# A nanobody against a tetratricopeptide repeat protein

The target, a tetratricopeptide repeat protein: MSEFTAYAIDVASVNHEGVGTSIDGVLIDPNTLRPFINDEQAADRSMANGTPTDQVVIHMARGELALAGNLIAESRFEDPTNAHLRVLDTELTRLQGDFDRAINRLRKLVDEFSGTYYEPLMQHHLGMSFFAKGDYKAAVTRFRTALEQRQQMGSSQHLLNASAGCLRLAEERAQN

The starting nanobody: EVQLVESGGGLVQAGGSLRLSCVASGIDISNDMMAWYRQPPGNERDWVATIYLDRTKYADSVKGRFTVSRDNAKNTLYLQMNSLEPEDTATYYCWDWDETIWGQGTLVTVSS

Folding the sequences together gives this model.
Amino acid sequence: MSEFTAYAIDVASVNHEGVGTSIDGVLIDPNTLRPFINDEQAADRSMANGTPTDQVVIHMARGELALAGNLIAESRFEDPTNAHLRVLDTELTRLQGDFDRAINRLRKLVDEFSGTYYEPLMQHHLGMSFFAKGDYKAAVTRFRTALEQRQQMGSSQHLLNASAGCLRLAEERAQN
Amino acid sequence: EVQLVESGGGLVQAGGSLRLSCVASGIDISNDMMAWYRQPPGNERDWVATIYLDRTKYADSVKGRFTVSRDNAKNTLYLQMNSLEPEDTATYYCWDWDETIWGQGTLVTVSS
């Protein structure tokens, strides 16, 4: 099963280097929740060997948002109902700084995928957009929901760690 | 409320042209993946064209004859239909992939 090839936050641990992802060479910055490259050679291998969704995330991590957008567009033309691509589109919107638009799209995705296998993914990324906007209490709610759903579904340990890590980061921000 | 309203349909003779409009309200569609679909009488909806940012894609049956475009200032999606054939007779719908909403449709009838 290759559902782990999409942009899913895979955290081995939350630490000073960042929050892990399922893409070798890519971490998430714990202060901004933006992807970045922590190992260029690993990222080059991931780019060469990865799926289009892996390649989108690597472009985002390099700050190549126009290239990410082009690849998202081509991929969506080929598979317009793909849930991971629709989430990546909202991630691009978040990285471009349009947090309200990303949030609005993700709320609709949560509603559309409510009760399905994909809902925790949508909840988690909704939390990321609230976090980027500085609405840390809303982010806490979304990350907690995602974590609880992933626990109920028996999701992989790295998905559980991703939601738990982001929840902890949001809780720390909400106390200030 | 997000709403898509199509217009510009009507009766046209084969070889003629029409321009369809889809006006969006309640949301800015400038960065959305937008599409036109059509439903011939008694058939399923068929994909016609998609636009995302400055990129477009077309069904083979309309390629070269139809052009999808968008006017972001008017929050409006267009479908320019040239060299119309009786087989193009259908109700035409706009669809927003990001909002997951259809318009109500506009009927195009192409007489031979």

The site is largely helical. Target Ala73, Phe77 and Pro80 offer nonpolar surface, Arg76, Arg101, Arg105 and Lys108 form a basic patch, and Glu74 and Asp89 add negative charge. Numbering is sequential along each chain, and every mutation is in the binder. All structures and binding effects here are computed, not measured.

## The basic patch and position 52

Problem: Step 1 changes Asp28 to Thr, Asp32 to Gln and Glu99 to Leu. How does binding respond?

Solution: Predicted affinity is far lower, with no reliable pose. These acids formed salt bridges with target Arg101, Arg105 and Lys108 respectively, which neutral replacements cannot do.

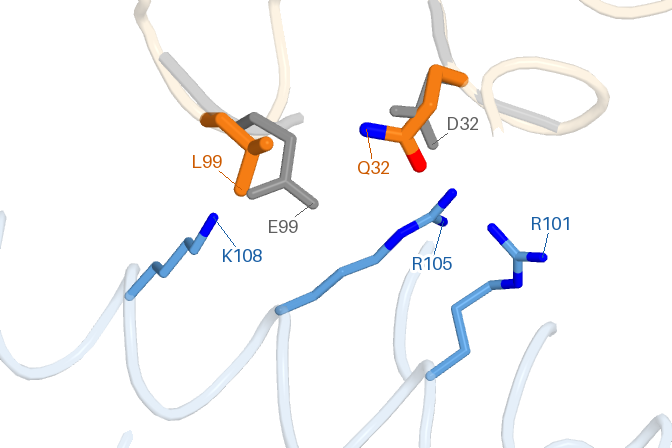
Glu99 to Leu and Asp32 to Gln, overlaid on the earlier pose near target Arg101, Arg105 and Lys108, with old side chains gray, new ones orange and target residues blue. Only one of the repeated predictions is pictured each time, with dashes for its possible hydrogen bonds; a bond that most other predictions lack is treated as absent in the text.

Problem: What does Tyr52 to Asn do in step 2?

Solution: Predicted affinity increases, and the mutation stays. Tyr52 hydrogen-bonded to target Asp89; Asn instead bonds to the backbone of Ala73, still packing against Ala73 and Phe77. The shorter side chain may let this version of CDR2 settle closer.

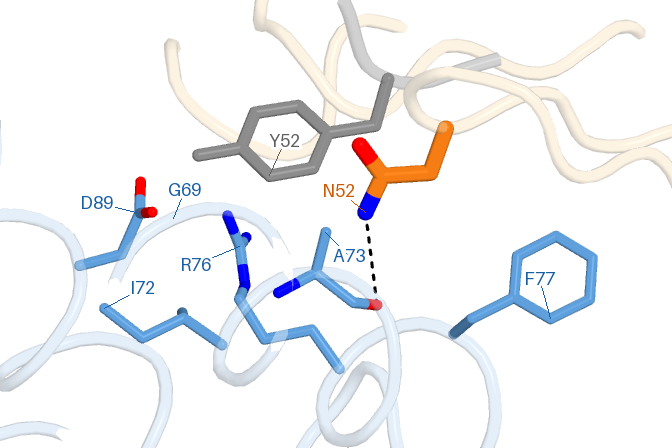
Tyr52 to Asn beside target Ala73, Phe77 and Asp89.

Problem: Step 3 changes only Glu99 to Ser. What follows?

Solution: It is predicted to be very harmful, leaving no dependable pose. Glu99 paired with target Arg101 and Lys108, and Ser probably lacks both the charge and the reach required.

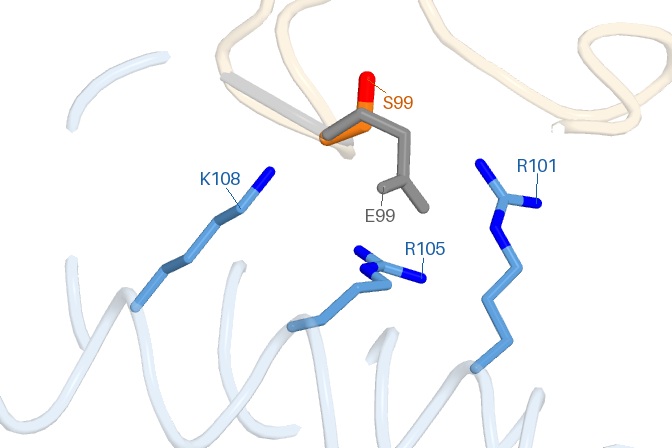
Glu99 to Ser, overlaid on the earlier pose near target Arg101, Arg105 and Lys108.

Problem: How does step 4 fare with Asp32 to Lys, Asn52 to Pro and Thr100 to Asp?

Solution: It comes out far behind in the prediction, and its placement is uncertain. Lys may repel target Arg101, formerly Asp32's partner, while Pro cannot donate Asn52's hydrogen bond. Thr100 only grazed target Arg86 and Lys108. The three effects cannot be separated.

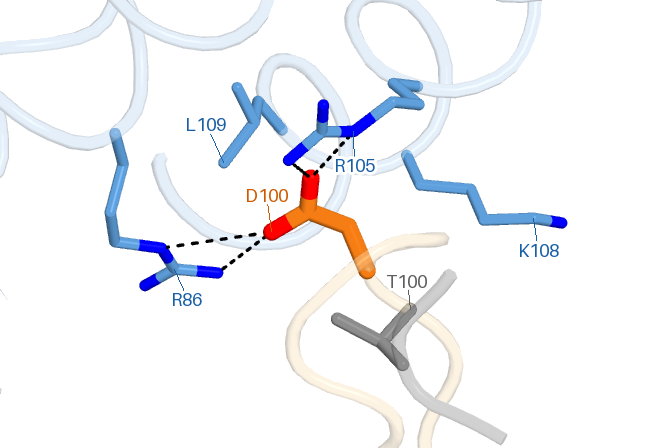
Thr100 to Asp near target Arg86, Arg105 and Lys108.

Problem: Step 5 combines Asp32 to Trp, Lys57 to Glu and Asp98 to Trp. Higher or lower?

Solution: Predicted affinity is much lower, and no convincing complex emerges. Bulky, neutral rings replace the acids that paired with target Arg76, Arg101 and Arg105, a likely cost. Lys57's packing against target Phe77 may suffer too.

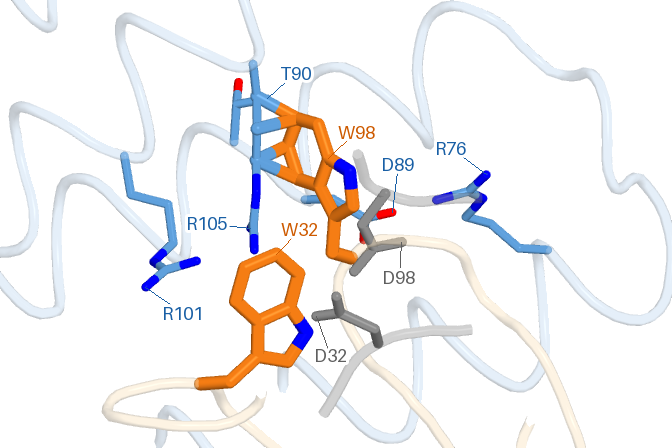
Asp98 to Trp and Asp32 to Trp near target Arg76, Arg101 and Arg105.

## Around target Phe77 and Pro80

Problem: Step 6 brings Met33 to Phe, Leu53 to Arg and Arg55 to Phe. What is the net effect?

Solution: The trio is predicted to boost binding and is carried forward. Leu53 lay against target Asn70 and Ala73; Arg53 reaches a salt bridge with Asp89 and hydrogen bonds with Thr93 and Gln96. Phe33 preserves packing on target Arg76 and Pro80. Phe55 keeps nonpolar contact but surrenders salt bridges to target Glu74 and Glu78. Arg53's network plausibly compensates, though nothing isolates it.

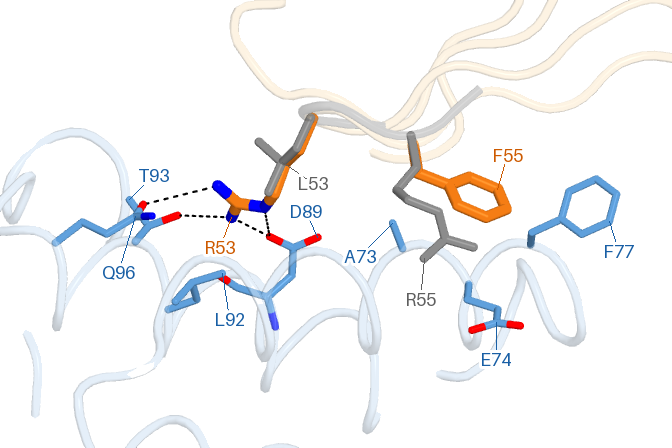
Arg55 to Phe and Leu53 to Arg, overlaid on the new pose near target Glu74, Phe77, Asp89, Thr93 and Gln96.

Problem: What about Asp28 to Tyr, Trp97 to Met and Asp98 to Thr in step 7?

Solution: Predicted affinity decreases sharply, without a trustworthy pose. Asp28 paired with target Arg101, Asp98 with Arg76 and Arg105, and Trp97 rested on Pro80. Removing two acids and a ring together may be too much.

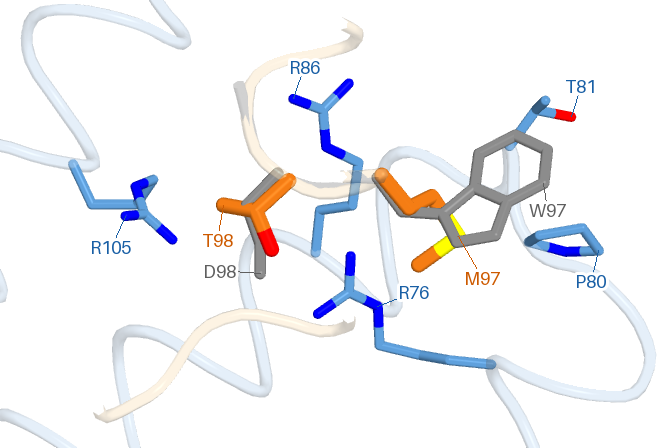
Asp98 to Thr and Trp97 to Met, overlaid on the earlier pose near target Arg76, Pro80 and Arg105.

Problem: Step 8 tries Thr50 to Phe alone. What happens?

Solution: It is predicted to diminish binding greatly. Both side chains touch target Phe77, but binder Arg53 now loses its contacts with target Leu92 and Thr93. In these surroundings, the larger ring may nudge CDR2 out of place.

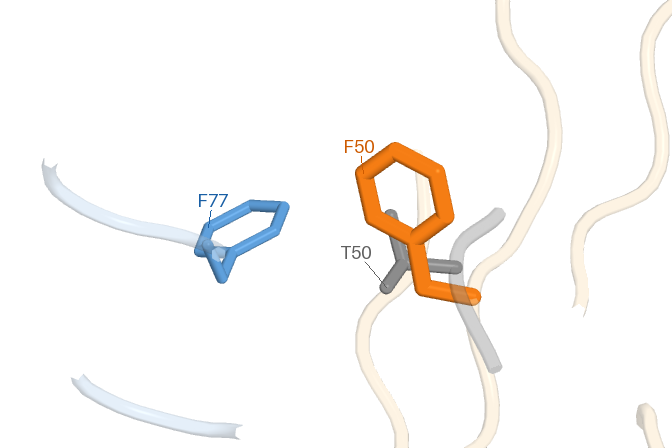
Thr50 to Phe beside target Phe77.

Problem: Step 9 joins Thr50 to Phe with Asn31 to Ser and Trp97 to Phe. Which way does it go?

Solution: This design comes out ahead in the prediction and becomes the best design so far. Phe50 spreads beyond target Phe77 to Ala73 and Glu74, Phe97 retains Pro80, and Ser31 packs on Arg101, which Asn31 only brushed. Perhaps the smaller ring at 97 makes room for Phe50, although Ser31 could also matter. A mutation's value can depend on its company.

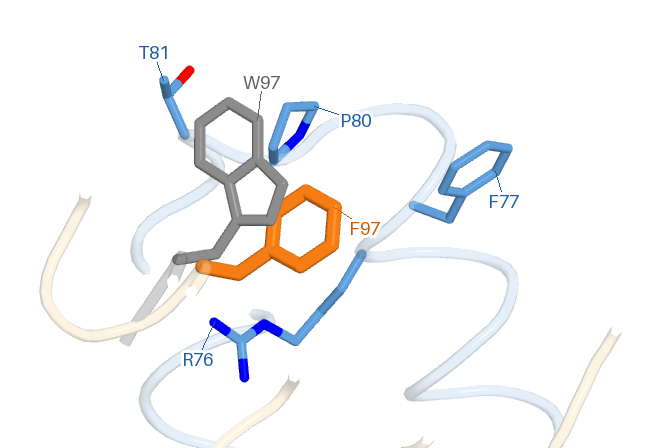
Trp97 to Phe near target Arg76, Phe77 and Pro80.

## CDR1 and CDR2

Problem: How do Ser31 to Asn, Asn52 to Tyr and Arg53 to Leu perform in step 10?

Solution: Predicted affinity is about unchanged, and they are not adopted. Leu53 forfeits Arg53's bonds to target Asp89, Thr93 and Gln96. Tyr52, however, keeps a hydrogen bond to Asp89 and packs against Gly69, Ile72, Ala73 and Leu92, while Asn31 makes a backbone hydrogen bond with target Arg101. Gains and losses seem to cancel.

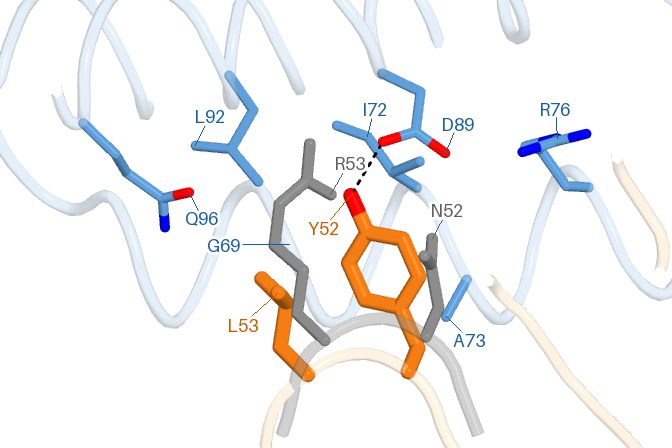
Asn52 to Tyr and Arg53 to Leu near target Ile72, Ala73, Asp89 and Leu92.

Problem: Step 11 makes Asp28 to Thr, Phe55 to Arg and Thr56 to Trp. What results?

Solution: The set is predicted to be helpful, giving a new best design so far. Phe55 lay on target Ala66, Gly69 and Asn70; Arg55 packs along Asn70, Ala73 and Phe77 and pairs with Glu74. Asp28 had no stable partner by now, whereas Thr28 makes a backbone hydrogen bond with target Arg101. Trp56 gains just a light touch on target Phe77. Any of these may contribute.

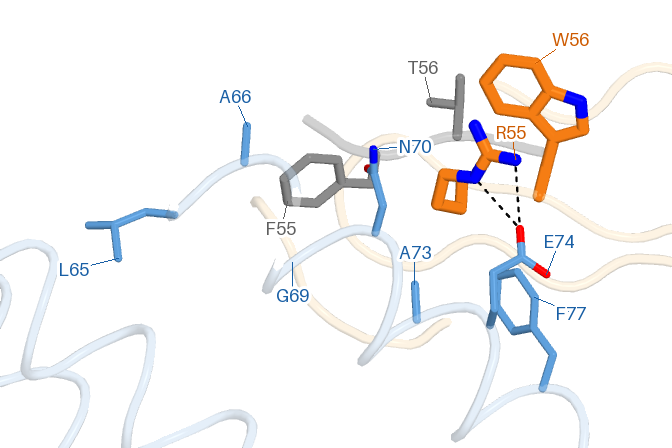
Phe55 to Arg and Thr56 to Trp near target Asn70, Ala73, Glu74 and Phe77.

Problem: Step 12 takes Thr28 to Asp, Phe50 to Thr and Trp56 to Thr. Where does it land?

Solution: Far behind in the prediction. Asp28 regains a salt bridge with target Arg101, but Thr50 holds only Phe77, losing Pro80, and Thr56 makes no lasting contact. Binder Glu99 and Thr100 also lose hydrogen bonds with target Lys108. New salt bridges apparently cannot offset these losses.

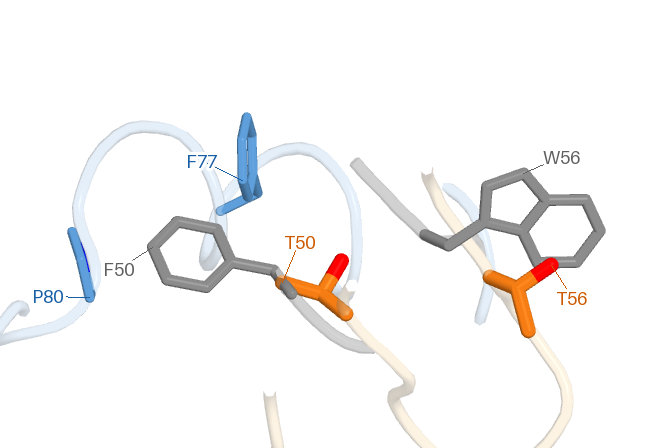
Phe50 to Thr and Trp56 to Thr near target Phe77 and Pro80.

## The binder's aspartates and their neighbours

Problem: What comes of Asp32 to Asn, Phe33 to His and Asp98 to Ser in step 13?

Solution: Predicted affinity is far lower, and the pose is unresolved. The acids bridged target Arg76, Arg101 and Arg105, while Phe33 covered Arg76, Phe77 and Pro80. The replacements can hydrogen-bond, but probably supply too little charge and nonpolar surface.

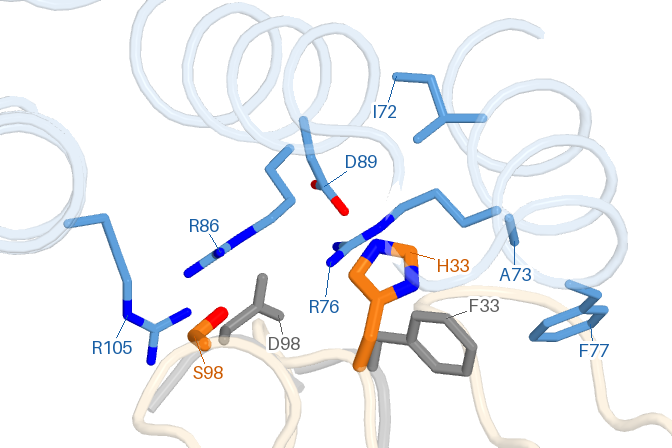
Phe33 to His and Asp98 to Ser, overlaid on the earlier pose near target Arg76, Phe77 and Arg105.

Problem: Step 14 changes Asp54 to Thr. What is the effect?

Solution: Predicted affinity decreases steeply. Asp54 hardly met target Asn70, whereas Thr packs on it and hydrogen-bonds to Glu74, so local contacts do not explain the drop. The pose shifts, however, parting binder Asp32 from target Arg105 and binder Phe50 from target Pro80, which may be the cost.

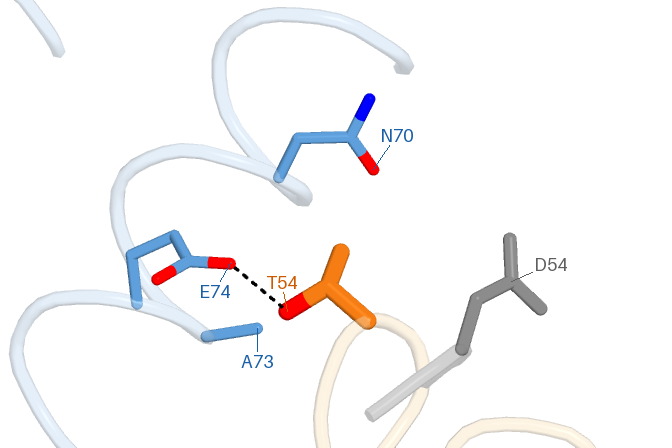
Asp54 to Thr, overlaid on the new pose near target Asn70, Ala73 and Glu74.

Problem: Step 15 applies Ile29 to Val, Arg53 to Val and Asp98 to Lys. How does it compare?

Solution: It is predicted to diminish binding severely, yielding no credible pose. Ile29 only skimmed target Arg101. Val53 cannot reproduce Arg53's polar network, and Lys98 would likely repel Asp98's partners, target Arg76 and Arg105.

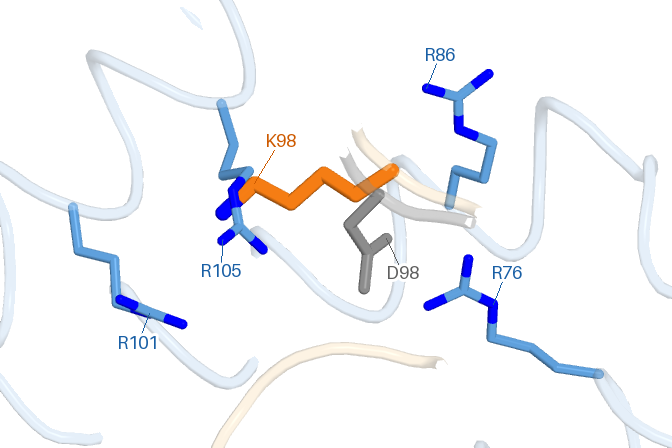
Asp98 to Lys, overlaid on the earlier pose near target Arg76, Arg86 and Arg105.

## The whole interface

The best design overall comes from step 11, with a confidently modelled interface and far higher predicted affinity than the start.

Its sequence: EVQLVESGGGLVQAGGSLRLSCVASGITISSDFMAWYRQPPGNERDWVAFINRDRWKYADSVKGRFTVSRDNAKNTLYLQMNSLEPEDTATYYCWDFDETIWGQGTLVTVSS

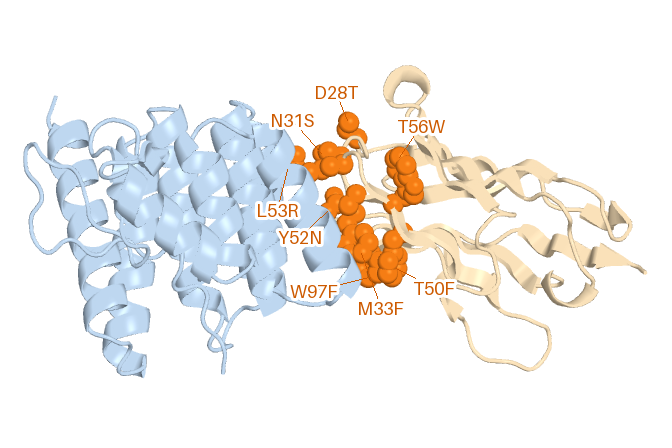
The final complex, target pale blue and binder pale orange, with side chains that differ from the start as orange spheres.

The predictions favor acids at binder positions 32, 98 and 99, facing the target's basic patch. Every variant replacing one loses its pose, though only Glu99 is tested alone. Position 28 can do without its charge.

Over target Phe77 and Pro80, they favor Phe at 33, 50 and 97, with Phe50 succeeding only alongside Ser31 and Phe97. In CDR2, they favor Asn52 and Arg53 toward target Asp89, with Tyr52 and Leu53 a comparable alternative when accompanied by Asn31, and Arg55 toward target Glu74.

They disfavor neutralizing or reversing the three acids, adding bulk at 50 in isolation, and changing Asp54 to Thr, where extra local contacts come with a shifted pose.